# Side-chain edits in a minibinder against a viral death effector domain

Target, the death effector domain of the viral CASP8 and FADD-like apoptosis regulator from equine herpesvirus 2: PFRCLMALVNDFLSDKEVEEMYFLCAPRLESHLEPGSKKSFLRLASLLEDLELLGGDKLTFLRHLLTTIGRADLVKNLQV

Starting binder, 89 residues: SNDNEITPEALYNRITRALNIGLGEGDFREAAKQFRELAKDVEELAKQSGPEALEVASLFRKSNQFFLFMAEDENPALYKELMAEEELS

In silico complex, binder last:
Amino acid sequence: PFRCLMALVNDFLSDKEVEEMYFLCAPRLESHLEPGSKKSFLRLASLLEDLELLGGDKLTFLRHLLTTIGRADLVKNLQV
Amino acid sequence: SNDNEITPEALYNRITRALNIGLGEGDFREAAKQFRELAKDVEELAKQSGPEALEVASLFRKSNQFFLFMAEDENPALYKELMAEEELS
Repeated sequence: PFRCLMALVNDFLSDKEVEEMYFLCAPRLESHLEPGSKKSFLRLASLLEDLELLGGDKLTFLRHLLTTIGRADLVKNLQV
Repeated sequence: SNDNEITPEALYNRITRALNIGLGEGDFREAAKQFRELAKDVEELAKQSGPEALEVASLFRKSNQFFLFMAEDENPALYKELMAEEELS
């Protein structure tokens, strides 16, 4: 269910929307990102999981990110 | 030097500091204020240098809102105070 939700969100986000999310998260991502690598939502979700900001019962940070970039429509898919 | 000039380096430093205040130090109220000020500065620049800066200002307005959301989770009463403050500026 959690992984399916992450894949769903990944399918609906544009590259620009993903870049905005990466911008907002930058201090917590620090040197976890390699230069030149493609920025995807799935990779961001994995990094946020490693940082314990995201999980099956920990969706608030992601809801704020999605709402901030104008994708509150996707927030309802994250109701748990 | 040109005191009214916004350089890319100066902008980068302000952005980096504002993000660290929020997500690094946990001061969501101050981070929101910093992004409000950044947005206002870039919007003023856009009046003189053209509309390209409006996309950057939009990102800063989004960032301001993000940290207001984070502040609400931490302290809902403070969030209402911050939203009232945003309306005055």

The site lay on target helices, where a hydrophobic surface including F23, L24, P27, F61 and L65 was bordered by K16, E20, R28 and H64. The binder faced it mainly with helices 1 and 3. All structures were computed, and effects on binding were estimated from them rather than measured. Each round edited the current lead, the best design up to that point.

## Helices 1 and 3 around target F23

Round 1 changed I to T at binder position 15, in helix 1, where isoleucine rested against target F23. The likely effect was stronger predicted binding, and the variant became the current lead. Threonine still touched F23. A smaller, more polar side chain may have suited this spot, but the contacts did not explain the gain.

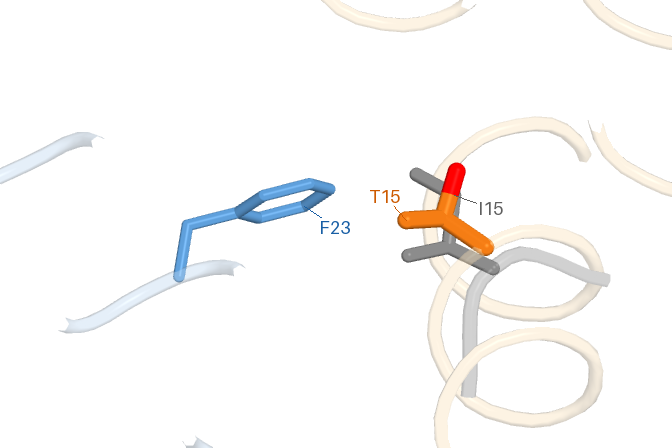
I to T at position 15 beside target F23, with the old side chain gray, the new one orange and target residues blue. These views use one predicted model apiece and draw its polar contacts as dashes; the discussion ignores those that don't recur across predictions.

Round 2 changed L to I at position 19, a helix 1 residue that contacted target F23, L24 and P27. The verdict was greatly reduced predicted binding, and leucine stayed. The variant could not be placed reliably on the target. Since the two residues are equal in size, branching nearer the backbone may have spoiled the fit.

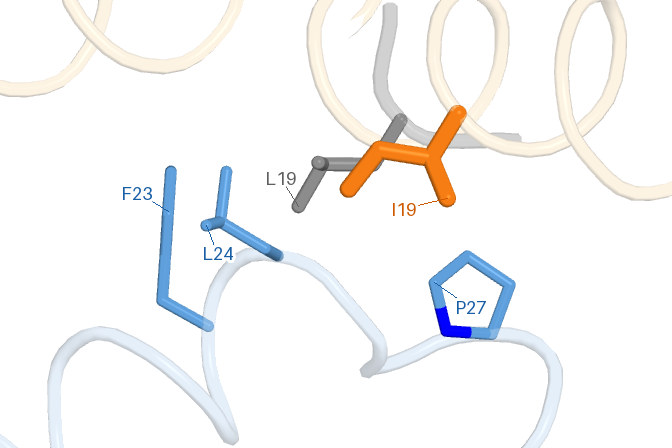
L to I at position 19, with target F23, L24 and P27.

Round 3 made three edits in helix 3: E to D at position 55, L to F at 59 and K to Y at 62. E55 and K62 had formed salt bridges with target K16 and E20, respectively, while L59 touched target F23. The prediction was a probable severe impairment, and the edits were dropped. No dependable binding mode emerged. The shorter acid, the bulkier ring or the lost positive charge could each have been responsible.

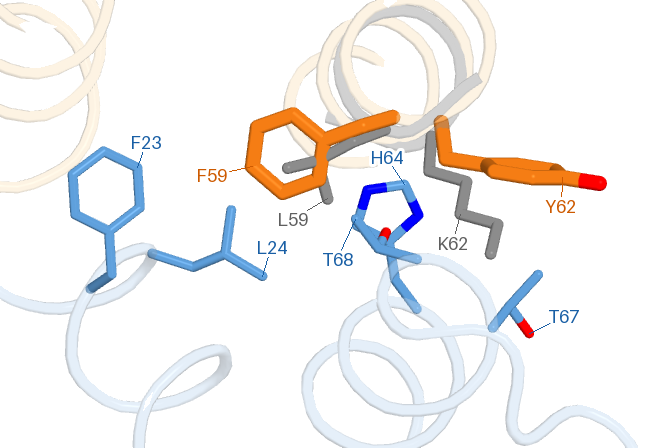
K to Y at position 62 and L to F at 59, with the old binder overlaid on the new pose and target F23, L24, H64, T67 and T68.

## The hydrophobic surface and its margins

Round 4 combined N to W at position 20 with F to V at 66. N20 only grazed target P27, whereas F66, in helix 3, lay among target L24, F61, H64, L65 and T68. The likely effect was much weaker predicted binding, so the current lead stood. The binder's placement became uncertain. Losing the aromatic ring was a plausible cause, although this round could not separate it from adding tryptophan.

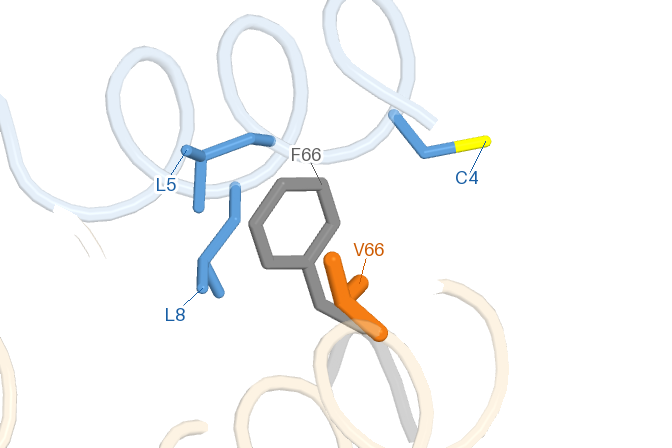
F to V at position 66, with the old binder overlaid on the new pose and target C4, L5 and L8.

Round 5 changed Y to R at position 12 and T back to I at 15, both in helix 1. Y12 had no consistent target contact, and T15 touched target F23. The verdict was sharply reduced predicted binding, and neither edit was kept. R12 found no steady partner, I15 met F23, and binder L23 lost contact with target P27. Round 1 suggested that the reversion contributed, but arginine's share remained unknown.

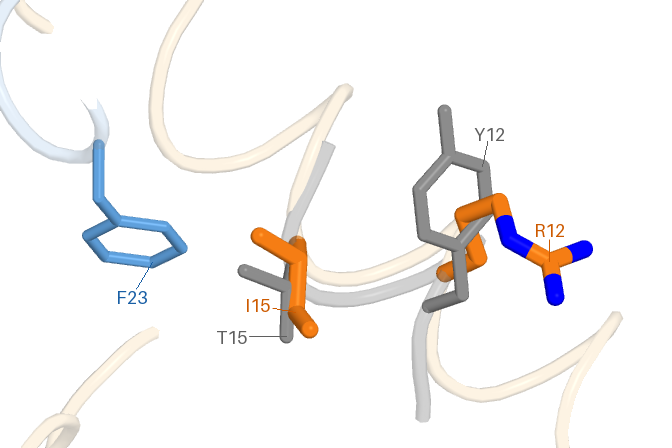
T to I at position 15 and Y to R at 12, with target F23.

Round 6 changed M to T at position 70 and D to T at 73, late in helix 3. M70 had leaned on target F61, and D73 had touched and hydrogen-bonded to target H64. Modelling indicated a probable large impairment, and both edits were discarded. The complex was too uncertain to assign new contacts. Threonine may have reached these partners poorly, and two β-branched residues may also have strained the helix.

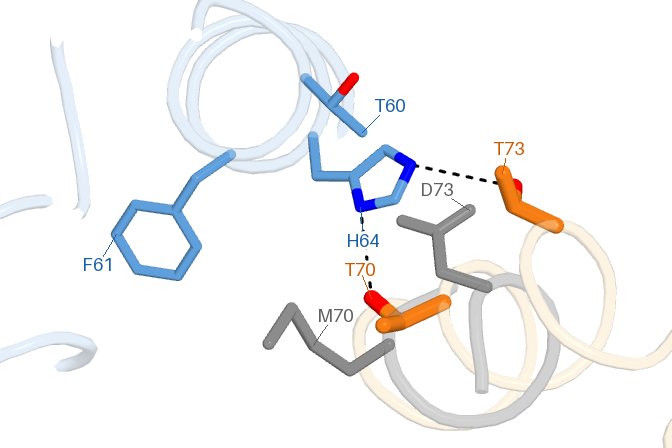
D to T at position 73 and M to T at 70, with target T60, F61 and H64.

Round 7 changed F to V at position 66 alone, replacing the ring that contacted target L24, F61, H64, L65 and T68. The likely effect was far weaker predicted binding, and phenylalanine was retained. Again there was no reliable pose, so this edit sufficed for a loss like that in round 4. Valine was presumably too small to span those residues.

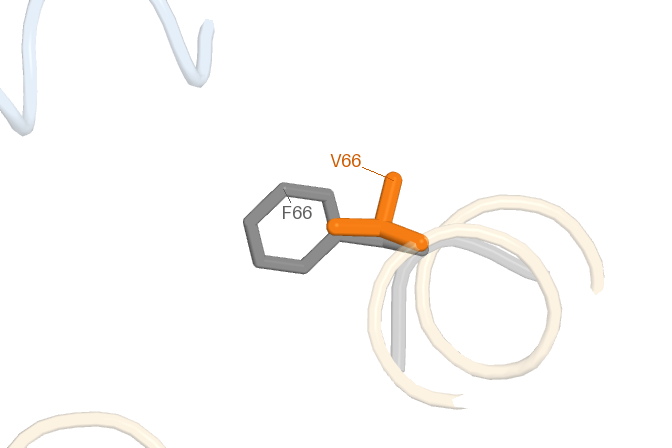
F to V at position 66, with the old binder overlaid on the new pose.

Round 8 changed L to D at position 23, S to M at 63 and M to V at 70. Binder L23, in helix 1, had contacted target C25, P27 and R28, with a backbone hydrogen bond to R28. S63, in helix 3, skimmed target F23 and L24, and M70 met target F61. The verdict was greatly reduced computed binding, and the set was rejected. No trustworthy arrangement was found. A charge in a greasy contact or crowding at position 63 might have accounted for this, but no edit was isolated.

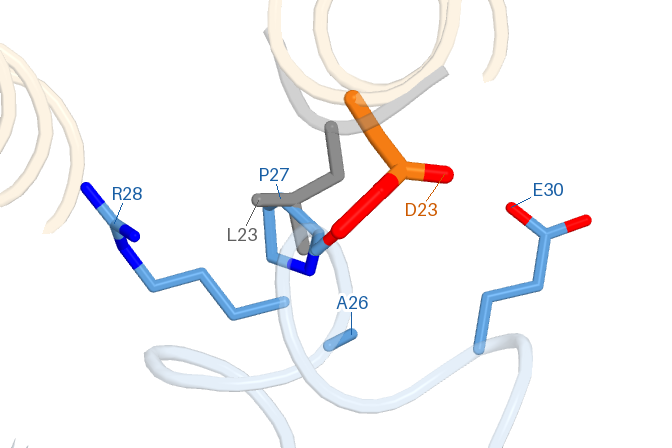
L to D at position 23, with the old binder overlaid on the new pose and target A26, P27, R28 and E30.

Round 9 changed L to I at position 59, which lay against target F23. A severe impairment was the probable result in the model, and leucine remained. The binder no longer settled into a credible pose. As at position 19, side-chain shape or leucine's greater helix preference seemed to matter beyond hydrophobicity.

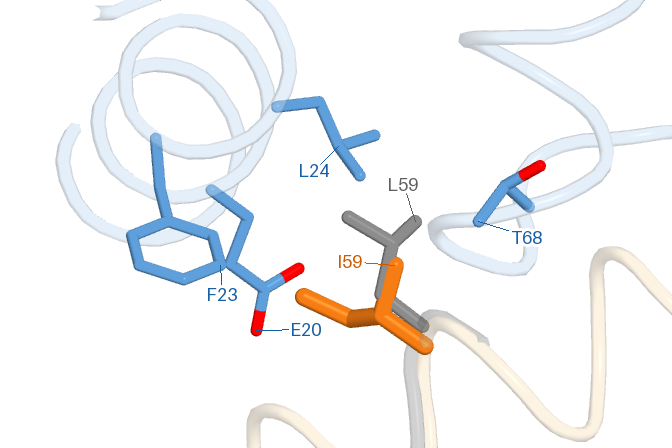
L to I at position 59, with the old binder overlaid on the new pose and target E20, F23, L24 and T68.

## Positions near target F23, P27 and F61

Round 10 changed T to A at position 16 and N to Q at 20, both in helix 1. T16 had no persistent target contact, and N20 brushed target P27. The likely effect was stronger predicted binding, and both edits entered the current lead. A16 made no steady contact and Q20 still only brushed P27, leaving the gain unexplained by contacts. Both new residues favor helices more than their predecessors, which may have steadied helix 1.

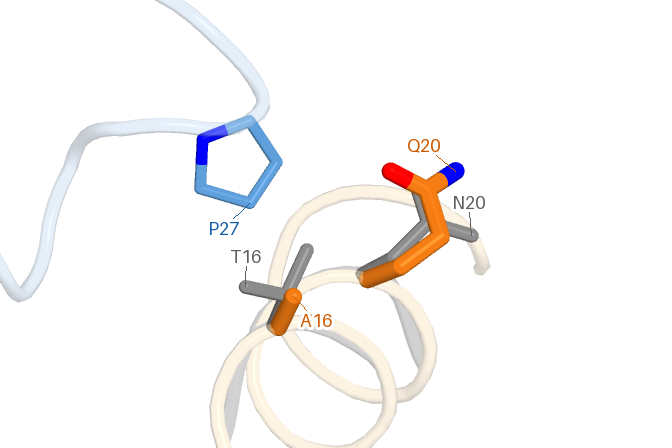
N to Q at position 20 and T to A at 16, with target P27.

Round 11 changed L to W at position 23 and F to Y at 66. Binder L23 now touched target C25, R28 and F61, while F66 retained target L24, F61, H64, L65 and T68. The verdict was much reduced predicted binding, and the current lead was unchanged. The variant's position on the target was unresolved. Tryptophan may have been too bulky, or the tyrosine hydroxyl may have been buried without a partner.

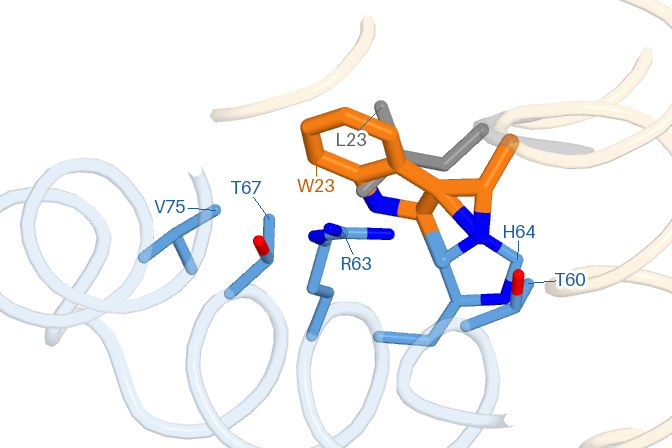
L to W at position 23, with the old binder overlaid on the new pose and target T60, R63, H64, T67 and V75.

Round 12 changed S to A at position 63, where serine lightly touched target F23 and L24. The prediction was a probable wash, and the edit was not adopted. Alanine made the same marginal contacts, suggesting that the hydroxyl mattered little. Elsewhere, binder K62 settled against target E20 and moved away from the like charge of target K16.

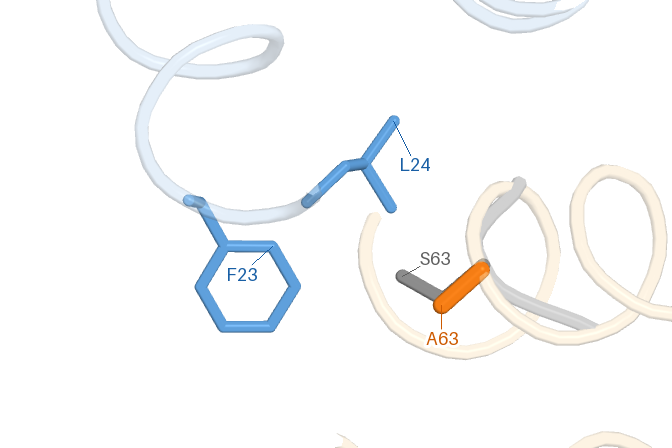
S to A at position 63, with target F23 and L24.

Round 13 changed G to T at position 50, S to A at 63 and M to I at 70. G50 sat in a loop without lasting target contact, S63 grazed target F23 and L24, and M70 touched target F61. The likely effect was much stronger predicted binding, and all three edits joined the current lead. T50 remained without a partner, A63 stayed marginal, and I70 kept F61.

Contacts shifted along helix 1 instead. Binder Y12 and A16 gained target F23, and Q20 closed onto target P27, while binder L19 lost P27 and binder L23 lost its packing against target C25 and R28. Because alanine at 63 had been neutral alone, the gain probably involved the other edits or the combination. The less flexible isoleucine may have fitted F61 better, but it was not tested separately.

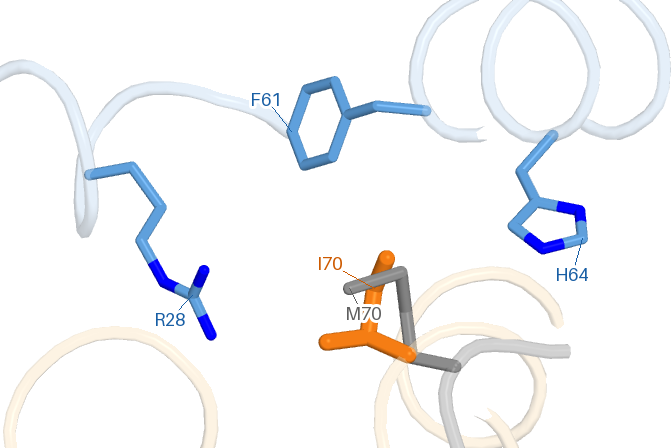
M to I at position 70, with target R28, F61 and H64.

Round 14 changed L to Y at position 19, Q to L at 20 and D to H at 73. L19 had contacted target F23 and L24, Q20 had met target P27, and D73 had hydrogen-bonded to target H64. The verdict was reduced predicted binding, and the edits were set aside. Y19 touched L24 and P27 and hydrogen-bonded to the L24 backbone, L20 kept P27, and H73 had no stable contact. Binder Q65 gained target T68, but F69 lost target T67, and positions 15, 16 and 19 all left F23. The losses at F23 and H64 plausibly outweighed the additions.

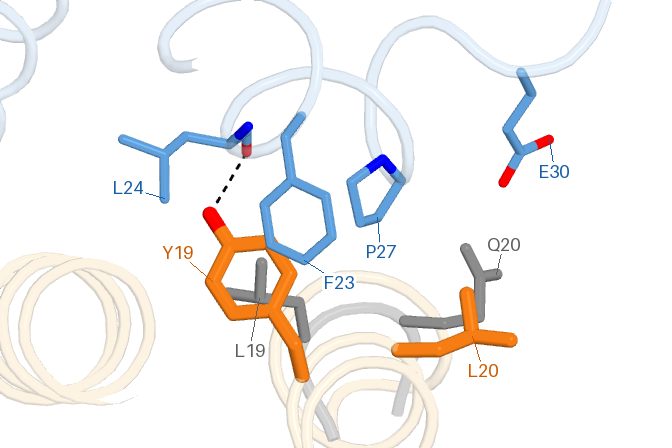
L to Y at position 19 and Q to L at 20, with target F23, L24, P27 and E30.

## The interface as a whole

The best design came from round 13: SNDNEITPEALYNRTARALQIGLGEGDFREAAKQFRELAKDVEELAKQSTPEALEVASLFRKANQFFLFIAEDENPALYKELMAEEELS

It carried T15, A16, Q20, T50, A63 and I70 in place of the starting residues. Its interface was modelled with confidence, and its predicted binding was far better than that of the start.

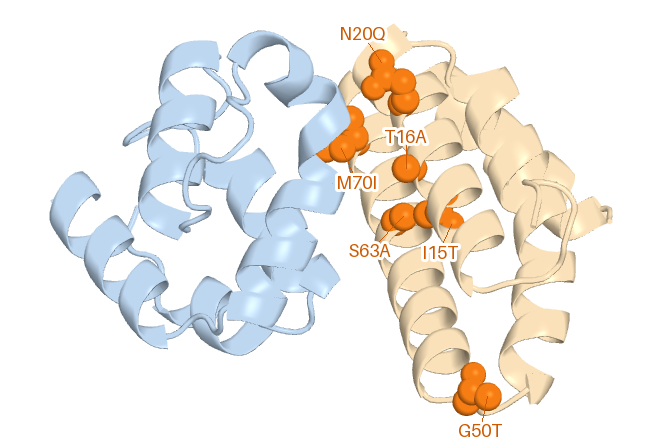
The final complex, with the target pale blue, the binder pale orange and side chains that differ from the start as orange spheres.

The predictions favored a closely fitted hydrophobic center: leucines at binder positions 19 and 59 against target F23, and phenylalanine at 66 among target L24, F61, H64, L65 and T68. Single edits supported these choices, along with threonine over isoleucine at 15. Support for A16 by target F23, Q20 and L23 by target P27, and I70 by target F61 came only from combined edits. At the polar rim, the favored design paired binder E55, K62 and E74 with target K16, E20 and R28 in salt bridges, and D73 with target H64 in a hydrogen bond, although none was tested alone.

The predictions argued most directly against isoleucine at 19 or 59 and valine at 66. They also disfavored combinations that put a charge or a large ring at binder position 23, or that replaced the polar partners at 55, 62 and 73.